User: The target is the Retrovirus-related Pol polyprotein from transposon 17.6, from Nephila pilipes.

Target sequence: MDETRQVTINGVTGAACADTAATHSIAGETLYHILKKQGTTFSTGSLTVALADGSKIEREVNTTCVKIRLGGRTLPLKLVALPGAKNNNTLLGMDFLESSGILLNVKRKTWFFDDQPKCQFHFV

Starting minibinder: SEEEAVIAAARAIAEAVLRDIFGEDARLRTLELLSAEREDGSGYWIVRLRARFDDREKPVTVRVRRPSDQ

Here is the predicted structure of the unmutated complex.
Amino acid sequence: MDETRQVTINGVTGAACADTAATHSIAGETLYHILKKQGTTFSTGSLTVALADGSKIEREVNTTCVKIRLGGRTLPLKLVALPGAKNNNTLLGMDFLESSGILLNVKRKTWFFDDQPKCQFHFV
Amino acid sequence: SEEEAVIAAARAIAEAVLRDIFGEDARLRTLELLSAEREDGSGYWIVRLRARFDDREKPVTVRVRRPSDQ
Repeated sequence: MDETRQVTINGVTGAACADTAATHSIAGETLYHILKKQGTTFSTGSLTVALADGSKIEREVNTTCVKIRLGGRTLPLKLVALPGAKNNNTLLGMDFLESSGILLNVKRKTWFFDDQPKCQFHFV
Repeated sequence: SEEEAVIAAARAIAEAVLRDIFGEDARLRTLELLSAEREDGSGYWIVRLRARFDDREKPVTVRVRRPSDQ
């Protein structure tokens, strides 16, 4: 279930989607390029996987920790960025929702912090 | 520990990359840890995982820097 929302990440306002099917948060293409221009420090890694035809794919991966403004709070957010990925959206995964104490009310289409259940915010 | 943090980073990297390669609905079911070892002289770790999809398994190798690197 995906919910799109305006957020501010390291001072950059844009759309992000909460994605409960994703364990980890991913920086979208636009956010990644802005963070790079801002001089954000990334930790570089790579992944190699073999395909059925015997060939291998190797991808570079950058990771970082940023700050996100959401619901009147500033929260840490670990992001994975994929250099060369195109047209992908920023996803807020279960790691962020769980560490931030965010709960979803699917019936009301709201979200809230578990320590402030009376203050609920609508999706979108 | 450093090892636990490296393994967590490797799982995050694997999920992100495999989702990108095989699509949003890749149906990745599990990422089983096979090994995690330092790469001599580099400041990197080599984490080997077994990715399980609906109908197959694939070994995955992640080369990742120590989370405490400045």

All structures and binding outcomes here are computed, not measured.

Is the binder's A12->K variant going to bind the target worse?

Expert: Yes, it is predicted to bind far worse. A12, in the binder's first helix, rests against target H24, and with lysine there the model finds no reliable bound arrangement. The spot probably lacks room for a long, charged side chain. The starting design remains the current lead.

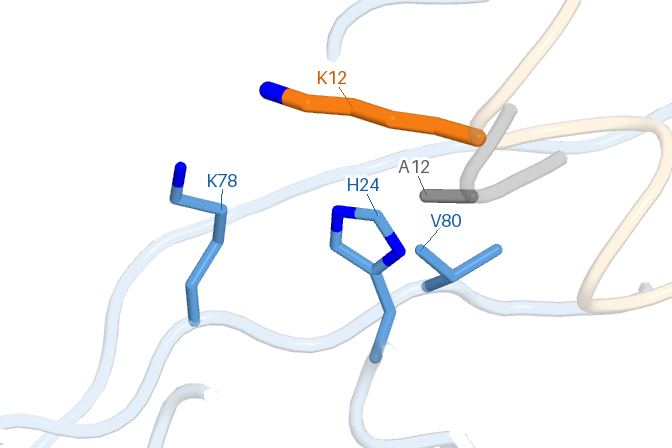
A12->K near target H24, K78 and V80, with the old side chain gray, the new one orange and target residues blue. Only one of the repeated predictions is pictured each time, with dashes for its possible hydrogen bonds; the discussion ignores those that don't recur across predictions.

User: Would ordering R63->P give me a better binder than I have now?

Expert: No, a much worse one is predicted. Binder R63, in the third strand, makes a backbone hydrogen bond with target S46, while the variant has no convincing placement. Proline lacks an amide hydrogen and restricts the backbone, which could disrupt that pairing, though losing arginine may itself matter.

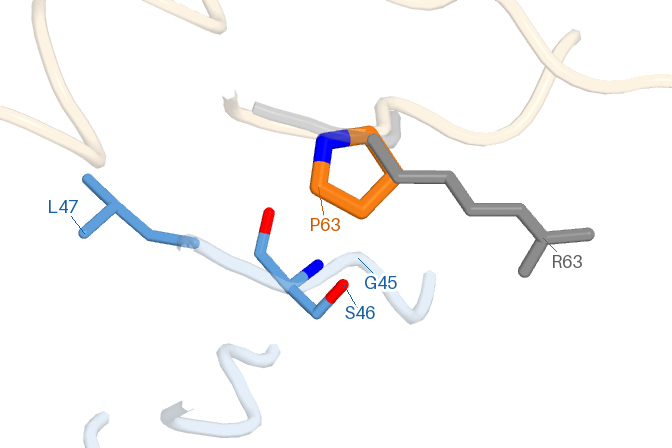
R63->P laid onto the earlier design's pose, with target G45, S46 and L47.

User: Real talk, is R63->Y bad news for binding?

Expert: Yes, predicted binding suffers badly. Tyrosine could in principle keep the backbone bond to target S46, yet this variant also fails to dock reliably. That suggests the arginine side chain contributes something its contacts don't reveal.

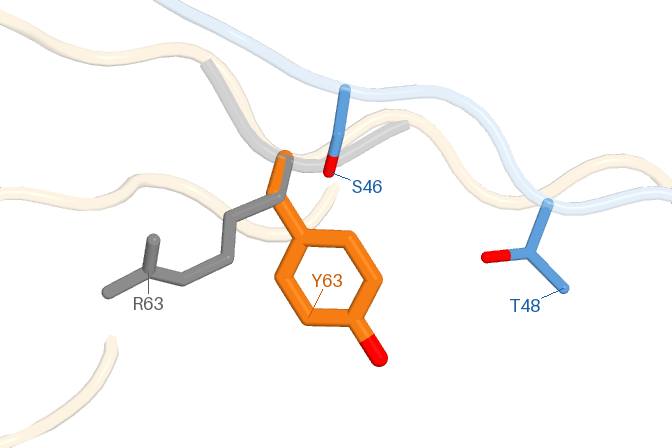
R63->Y laid onto the earlier design's pose, with target S46 and T48.

User: Should I prioritize K58->E when choosing which binders to make?

Expert: No, deprioritize it; predicted binding falls. K58, in the binder's third strand, lies against target V49 and hydrogen-bonds to the backbone of target A50. Glutamate only grazes target L51 and A52, and binder I13 loses contact with target T63. The shorter, acidic side chain seems a poor match for this nonpolar patch.

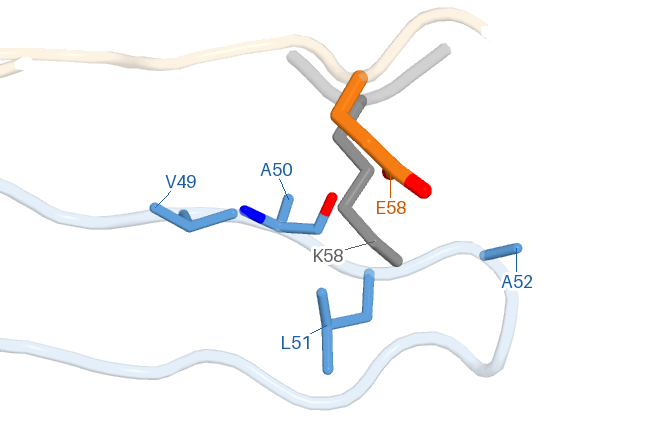
K58->E with target V49, A50, L51 and A52.

User: Tell me whether I21->V leaves binding better or worse than the current lead's.

Expert: Worse, by the prediction. Both side chains reach from the binder's first helix to target I57, but valine is a carbon shorter and probably fills the space less well.

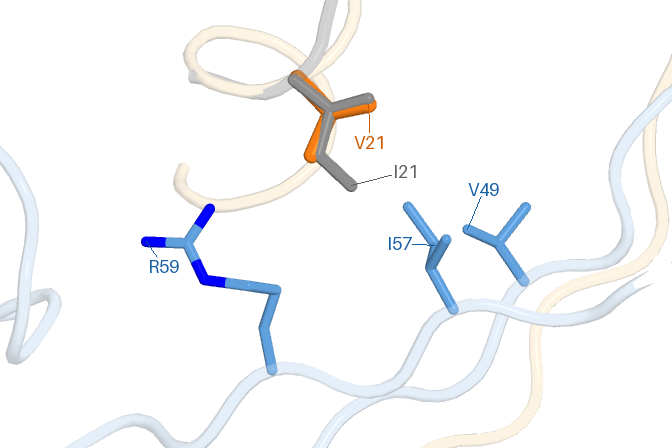
I21->V with target V49, I57 and R59.

User: Is the L18->E variant going to bind the target worse?

Expert: Yes, far worse in the model. Binder L18, in the first helix, only brushes target V49, yet glutamate leaves no trustworthy complex. A charge in these nonpolar surroundings may disturb the interface or the binder's own packing.

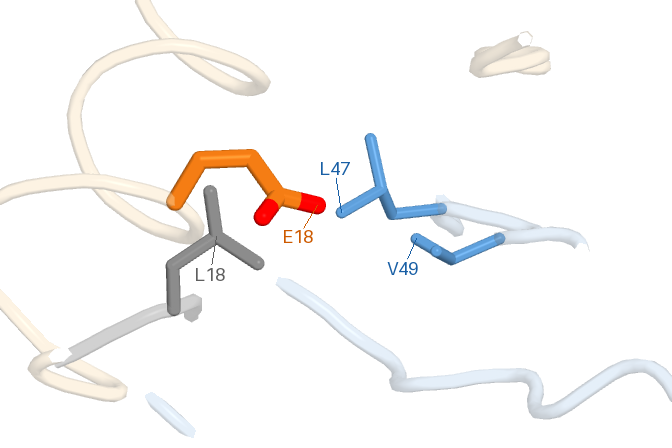
L18->E with target L47 and V49.

User: Would ordering A8->E give me a better binder?

Expert: Yes, a better binder is predicted. A8, in the binder's first helix, hardly reaches target H24. Glutamate is long enough to hydrogen-bond with that histidine, which plausibly explains the gain. This variant becomes the current lead.

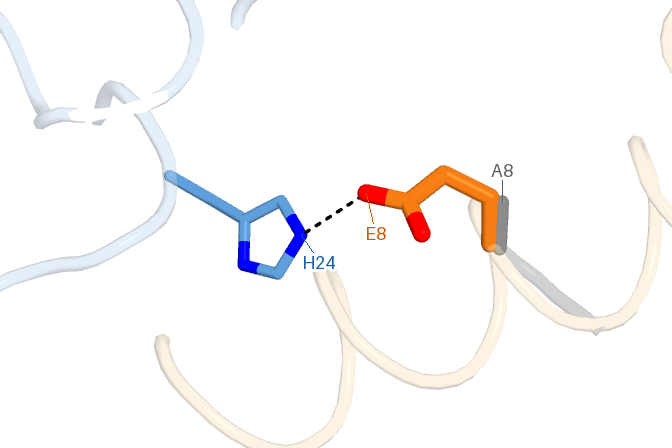
A8->E with target H24.

User: Is D25->R bad news for binding?

Expert: No, the prediction is neutral. Neither side chain at this binder loop position makes lasting contact with the target, so reversing the charge appears to matter little. The current lead keeps D25.

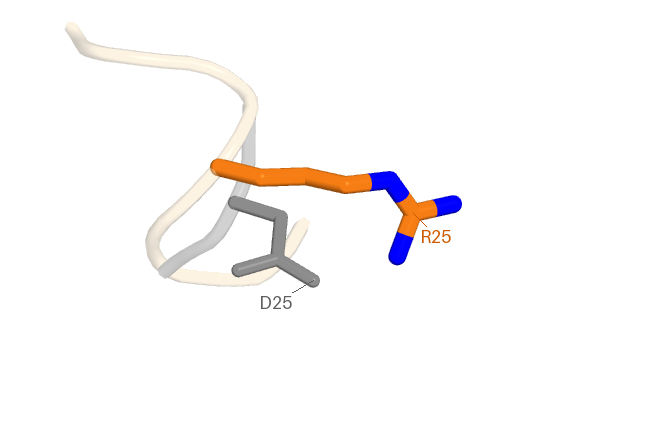
D25->R, with no target residue close enough to draw.

User: Should I prioritize R11->L?

Expert: No particular reason to; expected binding is about unchanged. Either residue in the binder's first helix just skims target H24. Binder L18 gains contact with target L47 while binder E8 loses its hydrogen bond to target H24, changes that may cancel out. R11 stays.

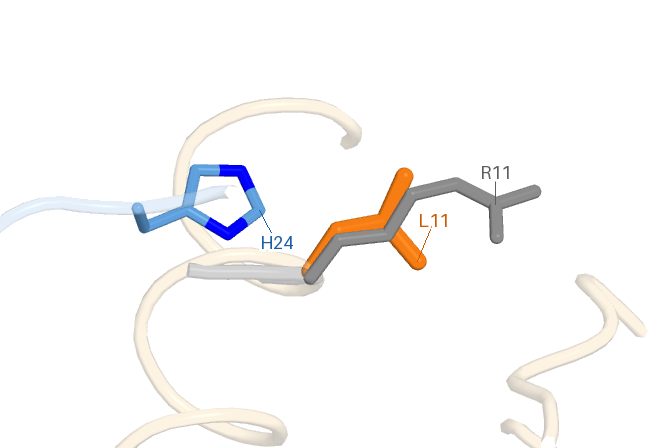
R11->L with target H24.

User: Tell me whether R19->E binds better or worse than the current lead.

Expert: Worse, as modelled. R19, in the binder's first helix, forms a salt bridge with target D19, whereas glutamate holds no contact, presumably because like charges repel. Binder L18 picks up target L47, but binder E15 loses its packing against target A22, and binder K58 its bond to target A50.

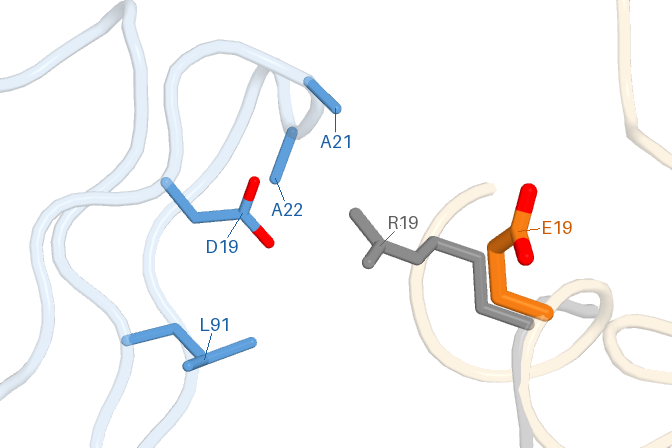
R19->E with target D19, A21, A22 and L91.

User: Is the Y44->A variant going to bind worse?

Expert: Yes, predicted binding is far weaker. Y44, in the binder's second strand, hydrogen-bonds to the backbone of target T44, which alanine cannot reach. Although binder R65 now meets target T44, binder I13 loses target L47 and T63, and binder A16 loses target I26. The tyrosine may therefore also help seat the helix.

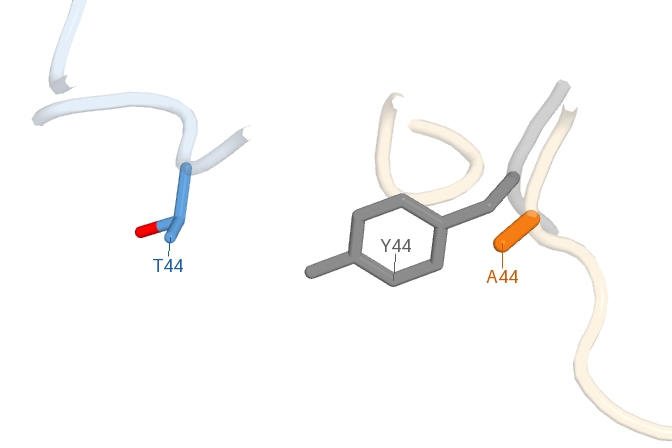
Y44->A with target T44.

User: Would ordering V60->I give me a better binder than I have now?

Expert: No, a worse one is expected. Valine and isoleucine in the binder's third strand both sit against target L47 and V49. The contacts don't explain the drop, though the extra carbon may crowd a snug fit.

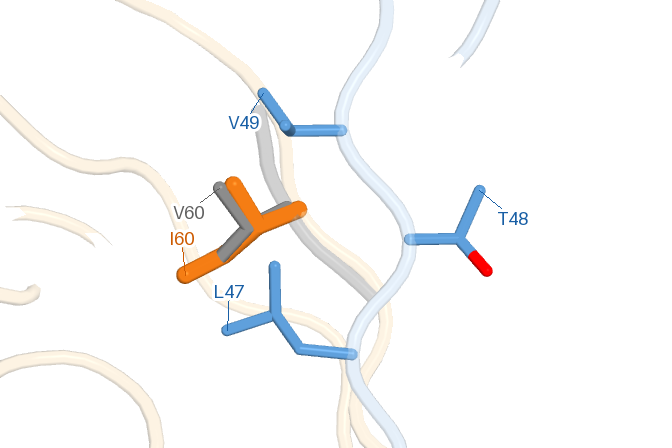
V60->I with target L47, T48 and V49.

User: Real talk, is V62->I bad news for binding?

Expert: Yes, computed binding suffers. Further along the same binder strand, this position touches target L47 before and after the replacement. Added bulk is a possible cause, but the contacts show no difference.

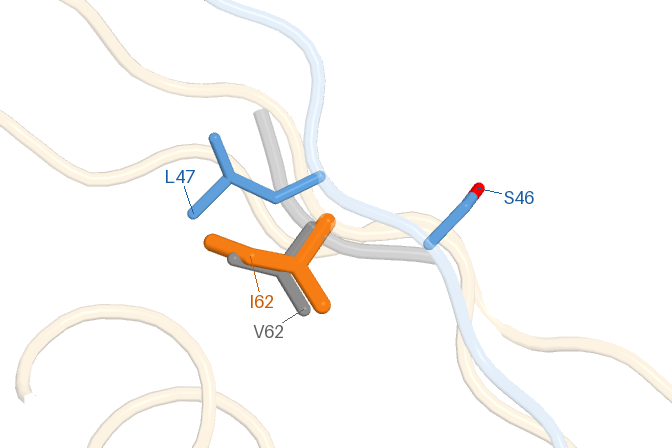
V62->I with target S46 and L47.

User: Should I prioritize E8->L when choosing what to make?

Expert: No, deprioritize it; predicted binding falls sharply. Leucine cannot make binder E8's hydrogen bond to target H24, and no dependable bound structure emerges. Since the alanine version docks without that bond, leucine's branched, nonpolar bulk is probably a problem in itself.

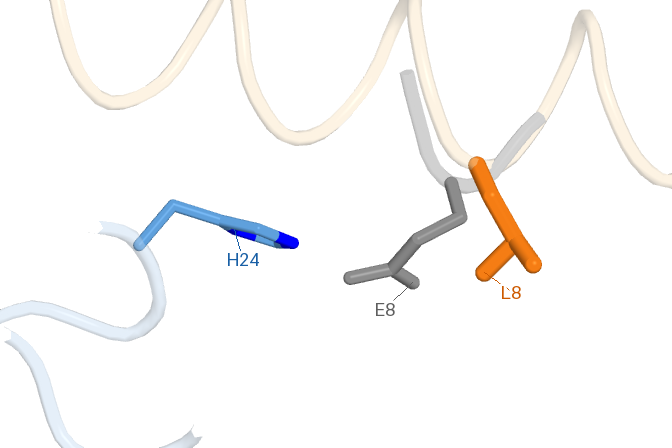
E8->L with target H24.

User: Tell me whether K58->L binds better or worse than the current lead.

Expert: Better, according to the prediction. Leucine gives up lysine's hydrogen bond to target A50 but keeps contact with target V49 and adds target L51. Binder P59 now packs against target A50 and pairs with its backbone, and binder L18 settles onto target V49. With glutamate faring worse than lysine, this patch appears to reward nonpolar surface. The variant becomes the current lead, retaining A8->E.

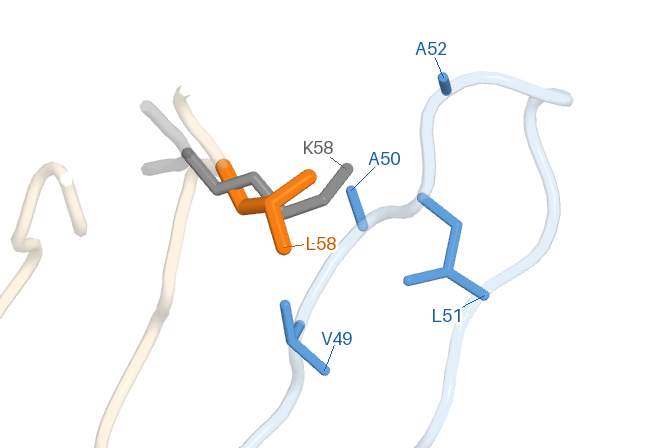
K58->L with target V49, A50, L51 and A52.

User: Is the R63->E variant going to bind the target worse?

Expert: Yes, far worse in the prediction. The backbone bond to target S46 survives, but the binder shifts, its Y44 losing the bond to target T44 and its P59 the packing against target A50. Proline, tyrosine and glutamate all do badly here, so arginine itself seems to matter, for reasons the contacts leave unclear.

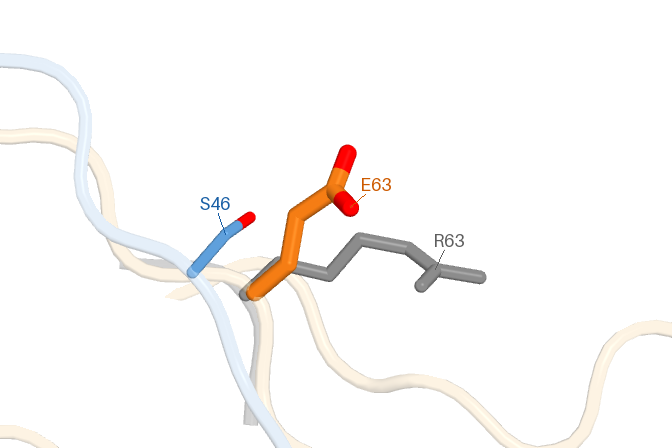
R63->E with target S46.

User: Would ordering D25->R on top of the current lead give me a better binder?

Expert: No, an equivalent one is predicted. With binder L58 in place, this loop position still has no stable target contact as either aspartate or arginine. The replacement is not carried forward.

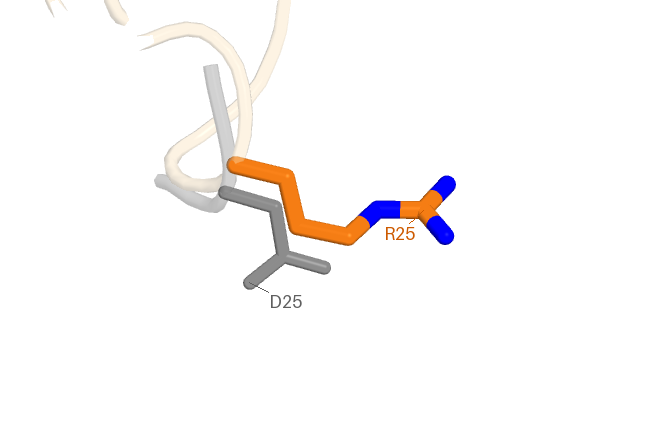
D25->R, with no target residue near enough to show.

User: Is A9->Q bad news for binding?

Expert: No, it's neutral news in the model. A9, in the binder's first helix, has no persistent partner, while glutamine hydrogen-bonds to target T63. That bond may only repay the cost of shedding water and fixing a flexible side chain. The current lead keeps A9.

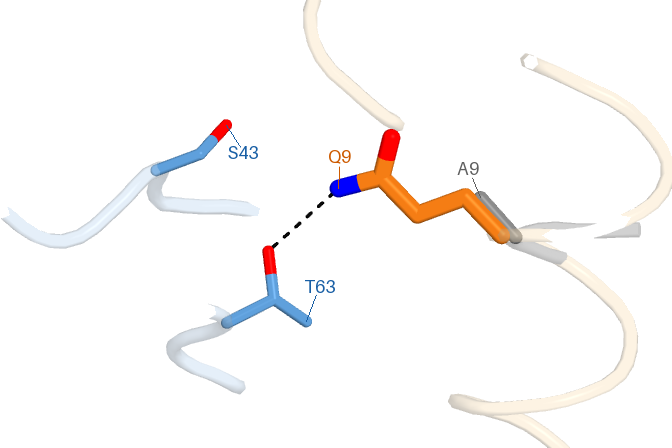
A9->Q with target S43 and T63.

User: Should I prioritize F53->I?

Expert: No particular reason to; predicted binding is about the same. Neither residue engages the target steadily from the binder's second strand. Binder L18 loses its packing against target V49, apparently at little cost. F53 stays.

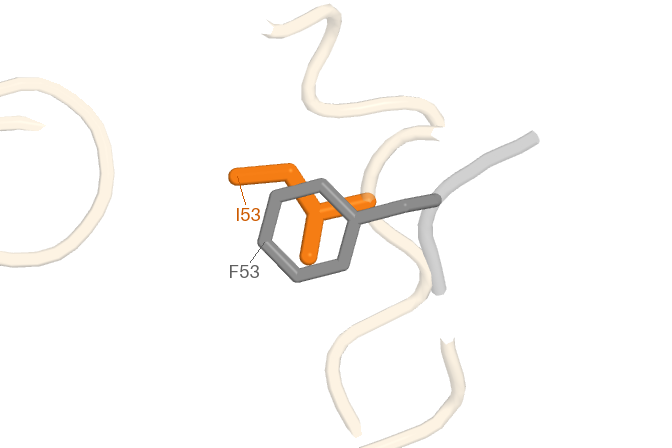
F53->I, with no target residue close enough to draw.

User: Which design is best overall, and what does this target want from a binder?

Expert: The best carries A8->E and K58->L. It is predicted to bind far better than the start, with a confidently modelled interface.

Final sequence: SEEEAVIEAARAIAEAVLRDIFGEDARLRTLELLSAEREDGSGYWIVRLRARFDDRELPVTVRVRRPSDQ

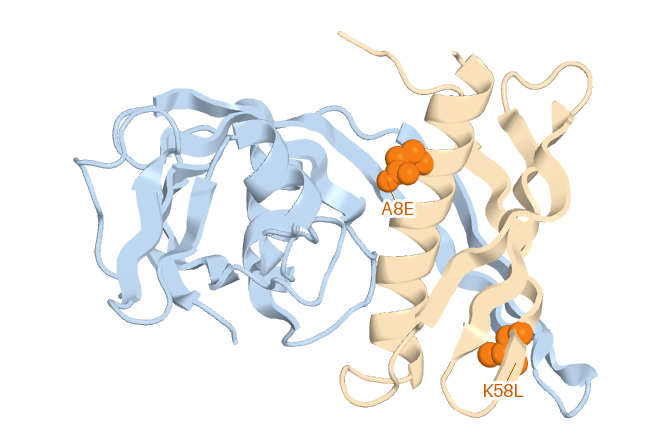
The whole final complex, with the target pale blue, the binder pale orange and side chains that differ from the start as orange spheres.

The predictions favor a binder that presents a helix and a strand together. On the strand, binder P59, T61 and R63 pair with the backbone of target A50, T48 and S46. Binder L58, V60 and V62 cover the nonpolar stretch of target L47, V49 and L51, with leucine preferred to lysine or glutamate at 58, and valine to isoleucine at 60 and 62.

On the helix, they favor glutamate at 8 and a small residue at 12 beside target H24, arginine at 19 opposite target D19, leucine at 18 by target V49, and isoleucine at 21 against target I57. Binder I13, A16, V17 and F22 add nonpolar packing, binder E15 hydrogen-bonds to target T23 and H24, and binder D20 forms a salt bridge with target R59, though no variant tests these positions.

The predictions also favor keeping binder Y44 and R63, and avoiding lysine at 12, leucine at 8 and glutamate at 18 or 19. The replacements tried at binder positions 9, 11, 25 and 53 make little difference to expected binding.